Student: The target is a bacterial DUF2939 domain-containing protein.

Target sequence: MSTKAKLFSAIVFVAFSTWFYFTPHLAVSGMKSAAEEKDAAKLSDYVNFPALKESLKASFNAQLASEVAKEEGGNPFAALGAAMAAAFVNPMIDALVTPESLAMMMKGDKPQPAKKSEQTKPSDSDTDTSMSYESFDRFVVTVKKNGSTEEPLGLVFNRDGIFSWKLSALRLPM

Starting minibinder: ESYLERIKKPKEAFVKIVEKNTKDPELVKFAKKLAKIIVKAAKKAGDDIIKAFELVITIAKIAIKKGGNPEKALKIVKKLVQ

Modelled complex:
Amino acid sequence: MSTKAKLFSAIVFVAFSTWFYFTPHLAVSGMKSAAEEKDAAKLSDYVNFPALKESLKASFNAQLASEVAKEEGGNPFAALGAAMAAAFVNPMIDALVTPESLAMMMKGDKPQPAKKSEQTKPSDSDTDTSMSYESFDRFVVTVKKNGSTEEPLGLVFNRDGIFSWKLSALRLPM
Amino acid sequence: ESYLERIKKPKEAFVKIVEKNTKDPELVKFAKKLAKIIVKAAKKAGDDIIKAFELVITIAKIAIKKGGNPEKALKIVKKLVQ
């Protein structure tokens, strides 16, 4: 293999590796662009709706089951809370977690223009955003309102193909 | 379907489940009032999914913790949604 062929291969490998590392950042940017355009079809390319729905249902039901477990058994009104979760939350998640509903929900964020946040500037907007890998297959975007003591909102993206990422879970500030 | 119709089906389903699992008229009355408040909370949250889940979770926690005093629980959750 010639020296020029080795150099060319090294340049291609570095360029590909750099691009590959940034694929989740590109996915977040694409999702934000789709939300700003209010384009539900484009937004749906960045969201794993079945995974997102199941993650939300599991988190919500587990939280309510924990609350019921804290009450003494035999309280029928405590059991009513769990039945409410089954009756309302699961179908509500199914009805609200759609491309159209997510696009509409992104419209509601415009009065506080959540500009695409800069990773190195924590205080130039109403929100502070950070992005990082948690693993090869998991990339997390955290969003926090400036001056808030609440837990940040987490947007969990999972790898959905070698080069593609989809939103698959939310970490709610509770 | 409109957003309001999507909410009506869970409301009706919830009341139906409660009626199947108890004959206590005070529980059924509480369930119906709670279902109305949750629909109002969902309308208030609109397109803010985080707010919607926070409100529904908070209402559920109040109903669980204060279920021994249903009228007080309903009063608290009504204020939360206003």

Every structure and binding outcome here comes from prediction, and none from measurement.

What do the binder edits Ala31Leu and Lys61Arg do in the first step?

Tutor: They are predicted to weaken binding. In the parent, Ala31 rests against the target's Leu80 and Lys61 against its Glu67, but the variant cannot be placed reliably. Leucine may be too bulky for the space alanine occupies.

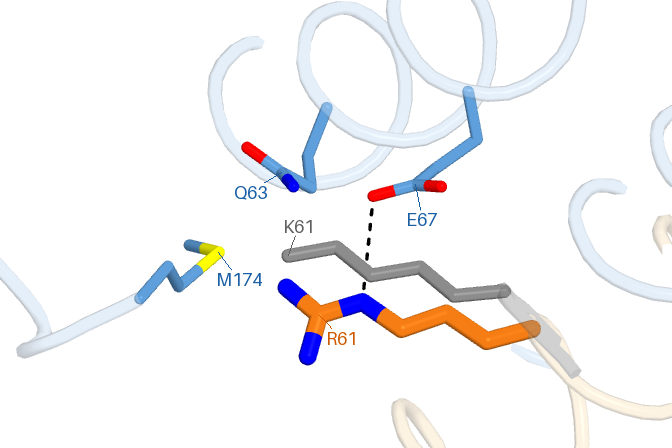
Lys61Arg beside target Gln63, Glu67 and Met174, with the old side chain gray, the new one orange and target residues blue. The close-ups each come from a single predicted structure, whose polar contacts are dashed; the text goes by what most predictions agree on, which may be fewer bonds.

Student: What about Ala31Ser with the same Lys61Arg?

Tutor: Predicted binding is essentially unchanged, so the parent stays. Ser31 only grazes target Leu80 and Met84, and Arg61 brushes target Gln63 and Glu67. Since arginine is tolerated here, leucine was probably the problem before, suggesting that binder position 31 needs a small residue.

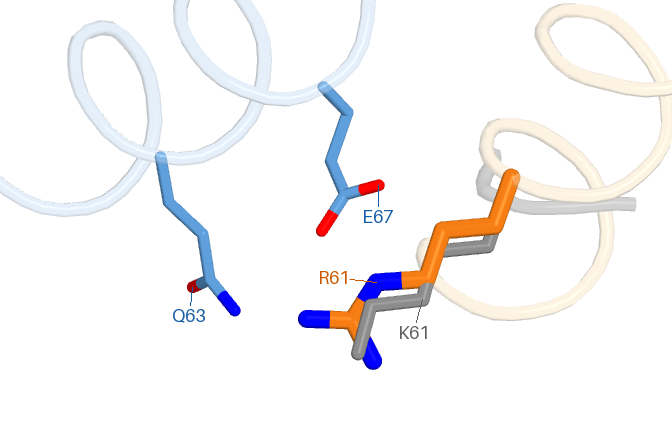
Lys61Arg with target Gln63 and Glu67.

Student: And Lys61Glu with Ala63Glu?

Tutor: This pair is predicted to weaken binding, and no dependable complex emerges. The parent's Lys61 lies against target Glu67, while its Ala63 skims target Phe77. Glutamate could be repelled by the first and poorly accommodated by the second.

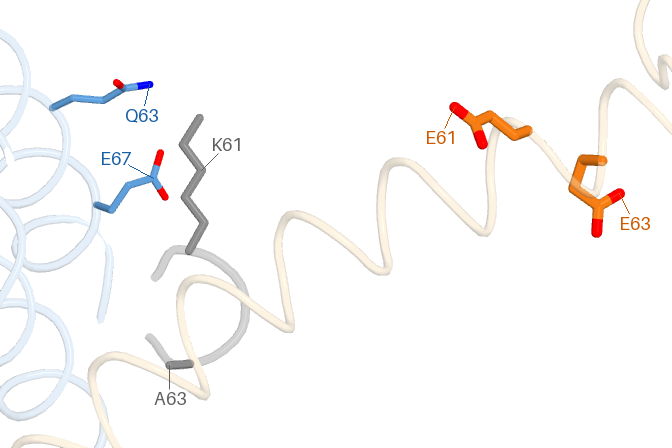
Lys61Glu and Ala63Glu overlaid on the parent's pose, near target Gln63 and Glu67.

Student: How do Ile38Glu and Lys65Phe fare?

Tutor: Weaker binding is predicted, with the binder's position uncertain. Its Ile38 had nestled against target Met84 and Phe88, an oily setting for a charge. Its Lys65 had formed a salt bridge with target Glu67, which phenylalanine cannot make. Either edit could be responsible.

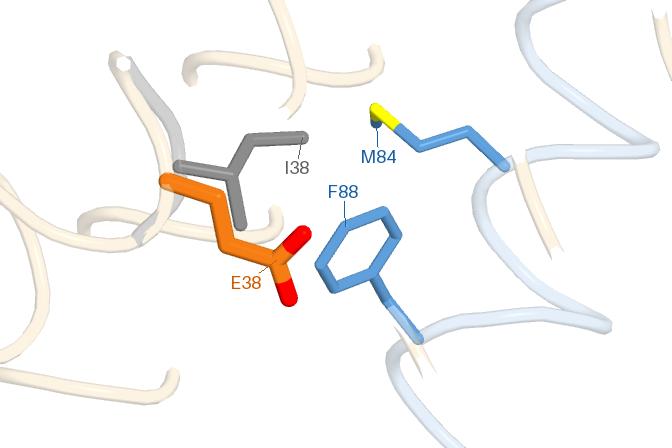
Ile38Glu on the parent's pose, with target Met84 and Phe88.

Student: What happens with Ile50Glu and Phe53Met?

Tutor: Binding is predicted to stay about level, and neither edit is kept. Binder residue 50 gives up target Pro173 for glancing contacts. Residue 53 trades target Phe60, Ile93 and Leu172 for Met92 and Leu96, so one set of hydrophobic contacts may compensate for another.

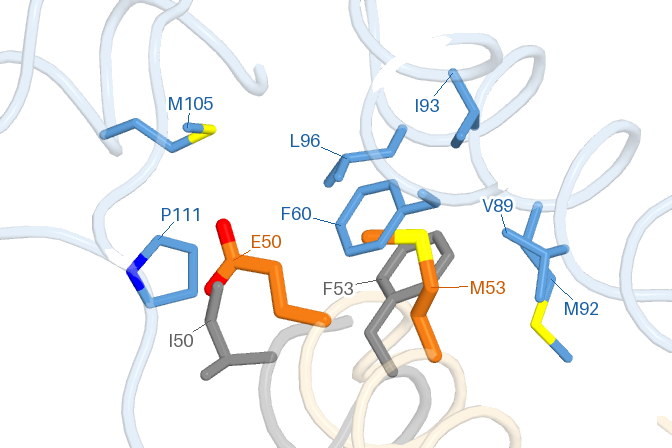
Ile50Glu and Phe53Met, with the parent overlaid on the new pose, among target Phe60, Met92, Leu96 and Met105.

Student: What about Phe53Ile with Ala60Gly?

Tutor: These are predicted to strengthen binding greatly, and the variant becomes the parent. Ile53 retains target Phe60 and exchanges Ile93 and Leu172 for Met92 and Leu96. Whereas Ala60 leaned on target Leu64, Gly60 just skims target Gly81 and Ala85. Binder Ile7, Ile49 and Ala52 also gain contact with target Met92. Smaller side chains may let the binder's third helix settle more snugly, though neither edit can be credited alone.

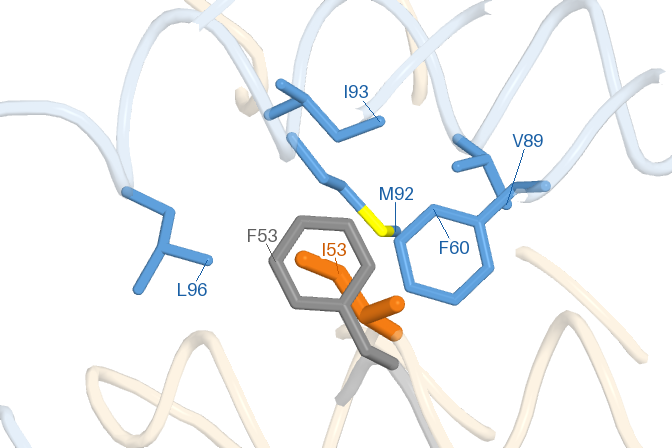
Phe53Ile, with the earlier binder overlaid on the new pose, among target Phe60, Val89, Met92, Ile93 and Leu96.

Student: On that parent, what do Tyr3Phe and Ile7Tyr do?

Tutor: They are predicted to weaken binding sharply. Tyr3 lay against target Met92 and Ala95, but Phe3 holds no lasting contact. Tyr7 still meets target Phe88 and Met92, as isoleucine did. The missing hydroxyl or the added bulk may unsettle this end of the binder's first helix.

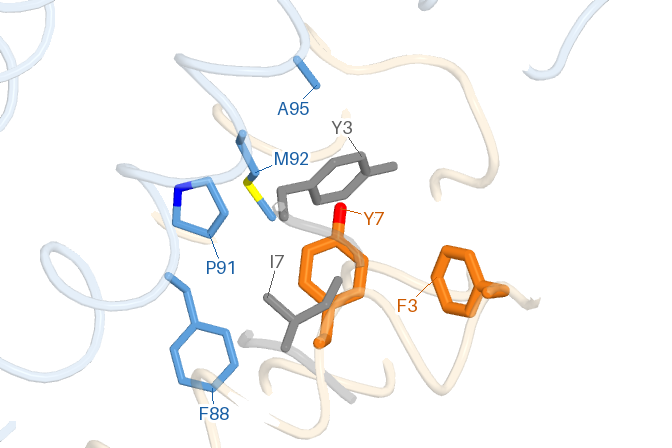
Tyr3Phe and Ile7Tyr with target Phe88, Pro91, Met92 and Ala95.

Student: And Ala42Met with Asp48Met?

Tutor: Much weaker binding is predicted, without a convincing bound arrangement. Ala42 was just within reach of target Met92, so methionine might crowd that spot. Asp48, in a binder loop, had no stable target partner. The contacts explain little of so large a drop.

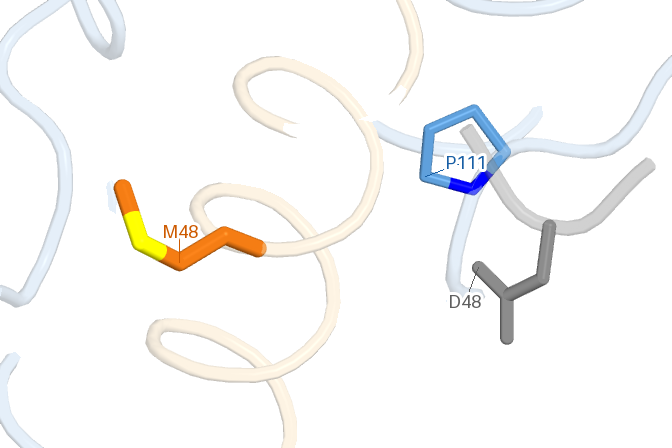
Asp48Met on the parent's pose, near target Pro111.

Student: What comes of Pro10Leu and Leu34Asn?

Tutor: This step is predicted to weaken binding severely, leaving the docking unclear. In the parent, Pro10 meets target Phe88 and Leu34 meets target Met84. Polar asparagine is probably a poor partner for methionine, and replacing proline may reshape the binder's first helix.

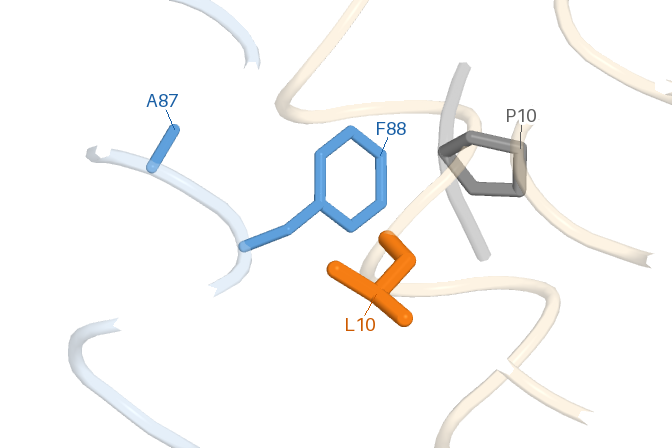
Pro10Leu on the parent's pose, beside target Ala87 and Phe88.

Student: How about Glu26Lys and Ile64Phe?

Tutor: Binding is predicted to weaken greatly, and the variant has no trustworthy placement. Binder Glu26 only brushed target Phe77, but binder Ile64 fitted among target Leu64, Glu67, Val68, Ala78 and Ala82. A rigid ring may not fit that niche, although the charge reversal could also matter.

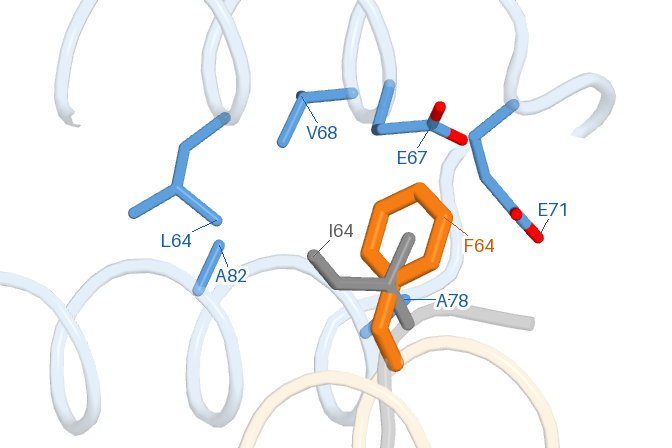
Ile64Phe among target Leu64, Glu67, Val68, Glu71, Ala78 and Ala82.

Student: What do Val56Pro and Lys61Arg give?

Tutor: A large weakening of binding is predicted, with no well-defined complex. Val56 sat against target Ala85, Val89 and Met92, and Lys61 hydrogen-bonded to target Gln63. Proline is the likelier cause, since it interrupts a helix's backbone hydrogen bonds and arginine was tolerated in an earlier parent.

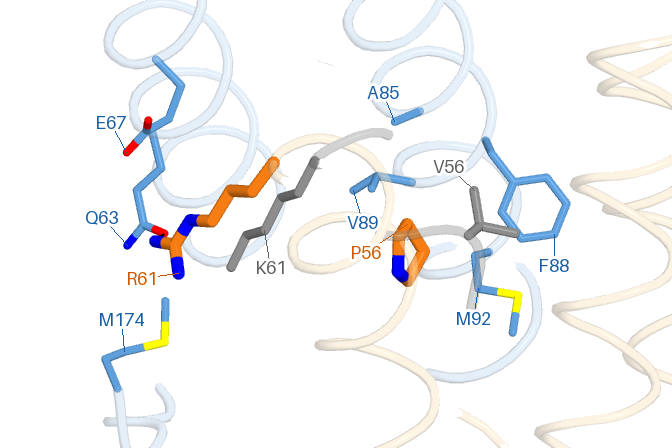
Val56Pro and Lys61Arg with target Gln63, Glu67, Ala85, Val89 and Met92.

Student: And Phe30Tyr with Ala63Lys?

Tutor: Together they are predicted to weaken binding markedly, and the binder finds no clear seat. Its Phe30 lay against target Phe77 and Leu80, while its Ala63 grazed target Ala78 and Gly81. A hydroxyl or a long charged chain may be hard to accommodate on this nonpolar surface.

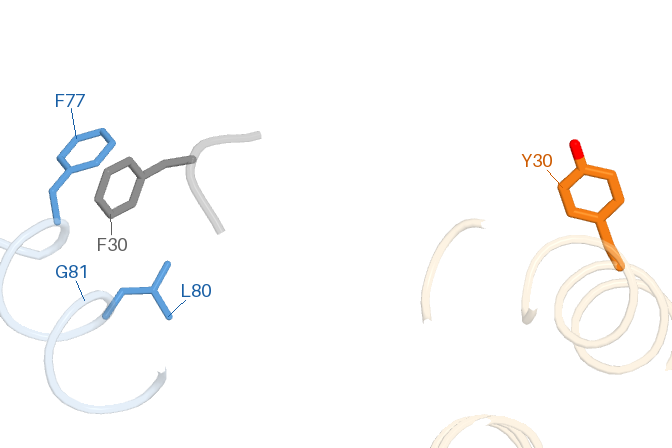
Phe30Tyr on the parent's pose, with target Phe77, Leu80 and Gly81.

Student: What about Ile50Arg and Ala52Phe?

Tutor: The prediction is far weaker binding, with an unreliable pose. Ile50 had contacted target Leu96 and Met105, and Ala52 target Met92. Arginine would bring charge to a hydrophobic patch, while phenylalanine may overfill alanine's space.

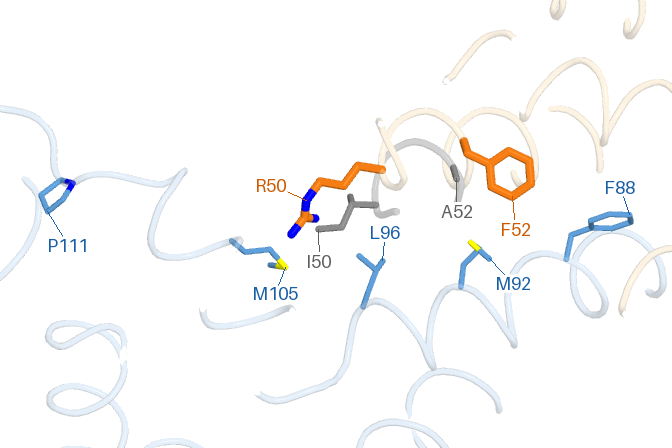
Ile50Arg and Ala52Phe near target Phe88, Met92, Leu96 and Met105.

Student: How do Asp48Tyr and Lys65Ala turn out?

Tutor: They are predicted to weaken binding substantially, leaving the complex unresolved. Contacts hardly explain it: Asp48 had no persistent partner, and Lys65 only skimmed target Glu67 and Glu71. Both steps replacing binder Asp48 fare badly, so it may support its loop, but neither isolates it.

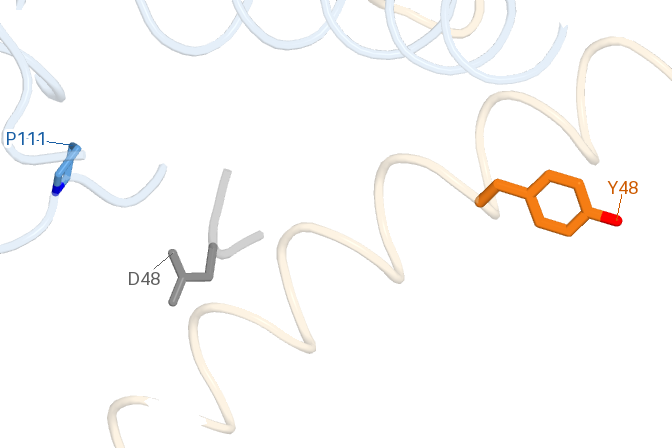
Asp48Tyr on the parent's pose, near target Pro111.

Student: What happens with Glu54Met and Ile57Leu?

Tutor: This pair is predicted to strengthen binding and is carried forward. Glu54 had no steady partner, whereas Met54 reaches target Leu172, Pro173 and Met174. Leu57 keeps target Phe60 and Leu64, exchanging Val89 for Gln63 and Met174. Flexible, nonpolar methionine plausibly extends the hydrophobic interface, and leucine's shape may help too.

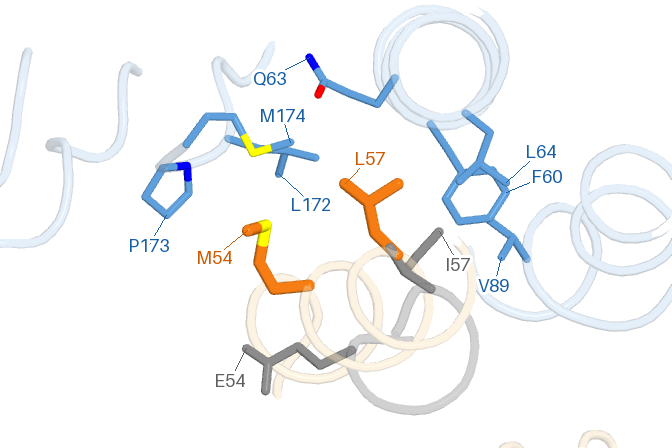
Glu54Met and Ile57Leu with target Phe60, Gln63, Leu64, Leu172, Pro173 and Met174.

Student: And Ala45Ser with Leu57Ile?

Tutor: Binding is predicted to weaken. Back at position 57, isoleucine regains target Val89 but loses target Gln63 and Met174. Binder residue 45 makes no lasting contact in either form, which suggests that leucine's branching suits position 57 better, though serine could affect its own helix.

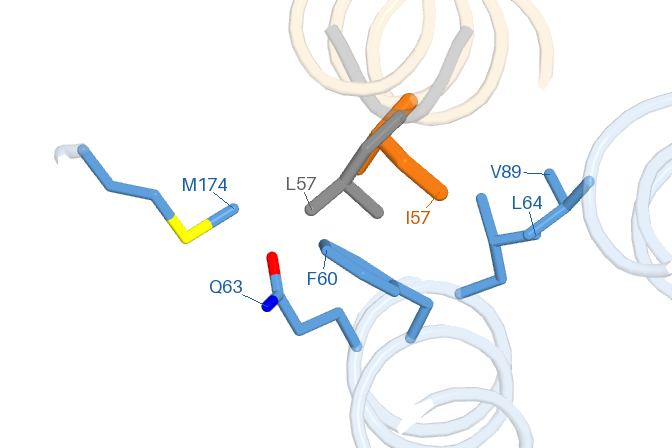
Leu57Ile among target Phe60, Gln63, Leu64, Val89 and Met174.

Student: What do Ile49Tyr and Leu57Glu do?

Tutor: They are predicted to weaken binding greatly. Tyr49 keeps target Leu96 but leaves Ser101 and Leu102 for Ala95, Pro111 and Pro113. Glu57 keeps target Phe60 and Gln63 but loses Leu64 and Met174. Burying that charge is probably costly, and tyrosine may not fit where isoleucine did.

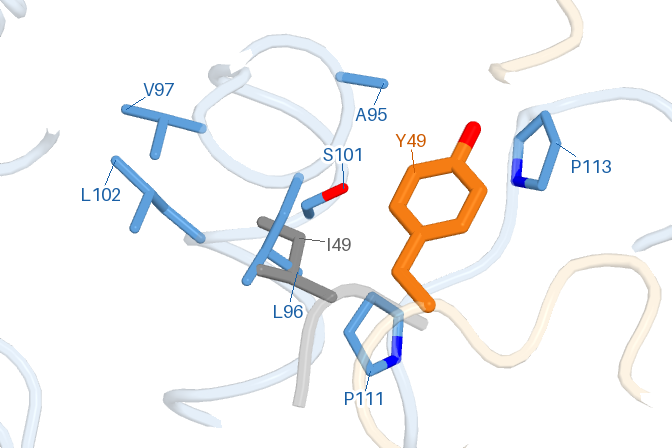
Ile49Tyr with target Ala95, Leu96, Ser101, Leu102, Pro111 and Pro113.

Student: How about Phe14Gln and Ile38Thr?

Tutor: These are predicted to strengthen binding, and both are kept. Phe14 touched target Leu80, Ala83, Met84 and Ala87, while Gln14 meets target Met84 and Phe88. Thr38 retains target Phe88 but loses Met84. Binder Pro10, Ala13 and Ile17 gain target Met92, Ala87 and Met84 respectively, though some contacts elsewhere disappear. Less bulk may let the first helix settle closer, and threonine avoids the charge of the earlier Ile38Glu.

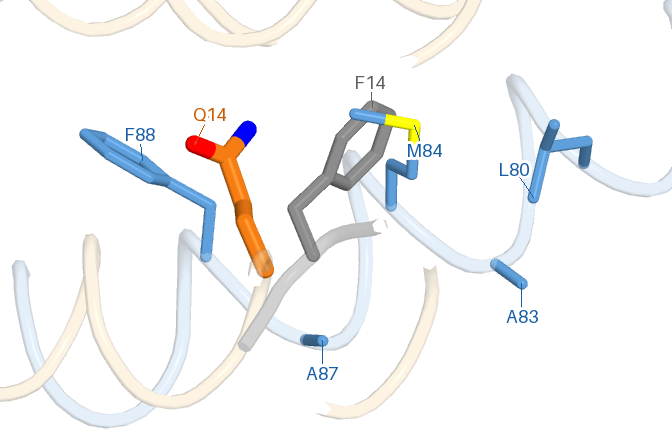
Phe14Gln with target Leu80, Ala83, Met84, Ala87 and Phe88.

Student: Where does that leave the design?

Tutor: The best overall carries Phe14Gln, Ile38Thr, Phe53Ile, Glu54Met, Ile57Leu and Ala60Gly, which together are predicted to strengthen binding greatly over the start.

Final sequence: ESYLERIKKPKEAQVKIVEKNTKDPELVKFAKKLAKITVKAAKKAGDDIIKAIMLVLTIGKIAIKKGGNPEKALKIVKKLVQ

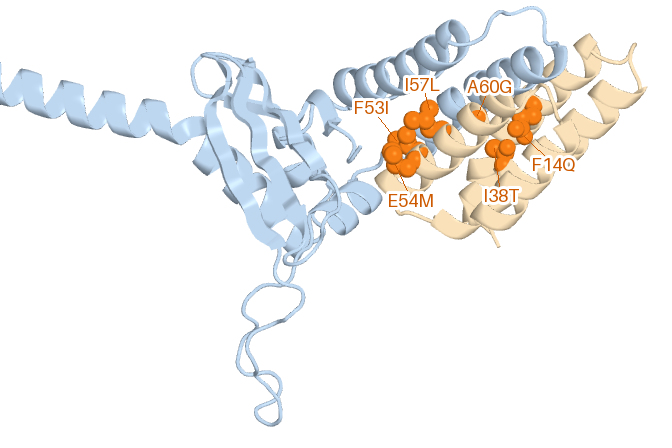
The final complex, with the target pale blue, the binder pale orange and side chains that differ from the start as orange spheres.

Student: What does this target want from a binder?

Tutor: The predictions favor a largely hydrophobic face of moderate bulk. On the binder's third helix, that means aliphatic Ile49, Ile53, Val56 and Leu57 against the target surface around Phe60, Met92, Ile93 and Leu96, with nonpolar Ile50 and Met54 reaching target residues 172 to 174. Binder Ile64 fits beside target Val68, while Lys61 and Lys65 offer polar partners to target Gln63 and Glu67.

From the first two helices, Pro10, Ile17, Leu27, Phe30 and Leu34 cover the target's oily stretch from Phe77 to Phe88. Uncharged polar residues suit binder positions 14 and 38, at least as a pair, and small ones appear preferable at 31, 42, 52, 60 and 63.

The predictions argue against glutamate at binder positions 38, 57 and 61, proline within the third helix, new aromatic rings at 7, 49, 52 and 64, and replacing Asp48. Because the edits come in pairs, each single-position preference remains an inference.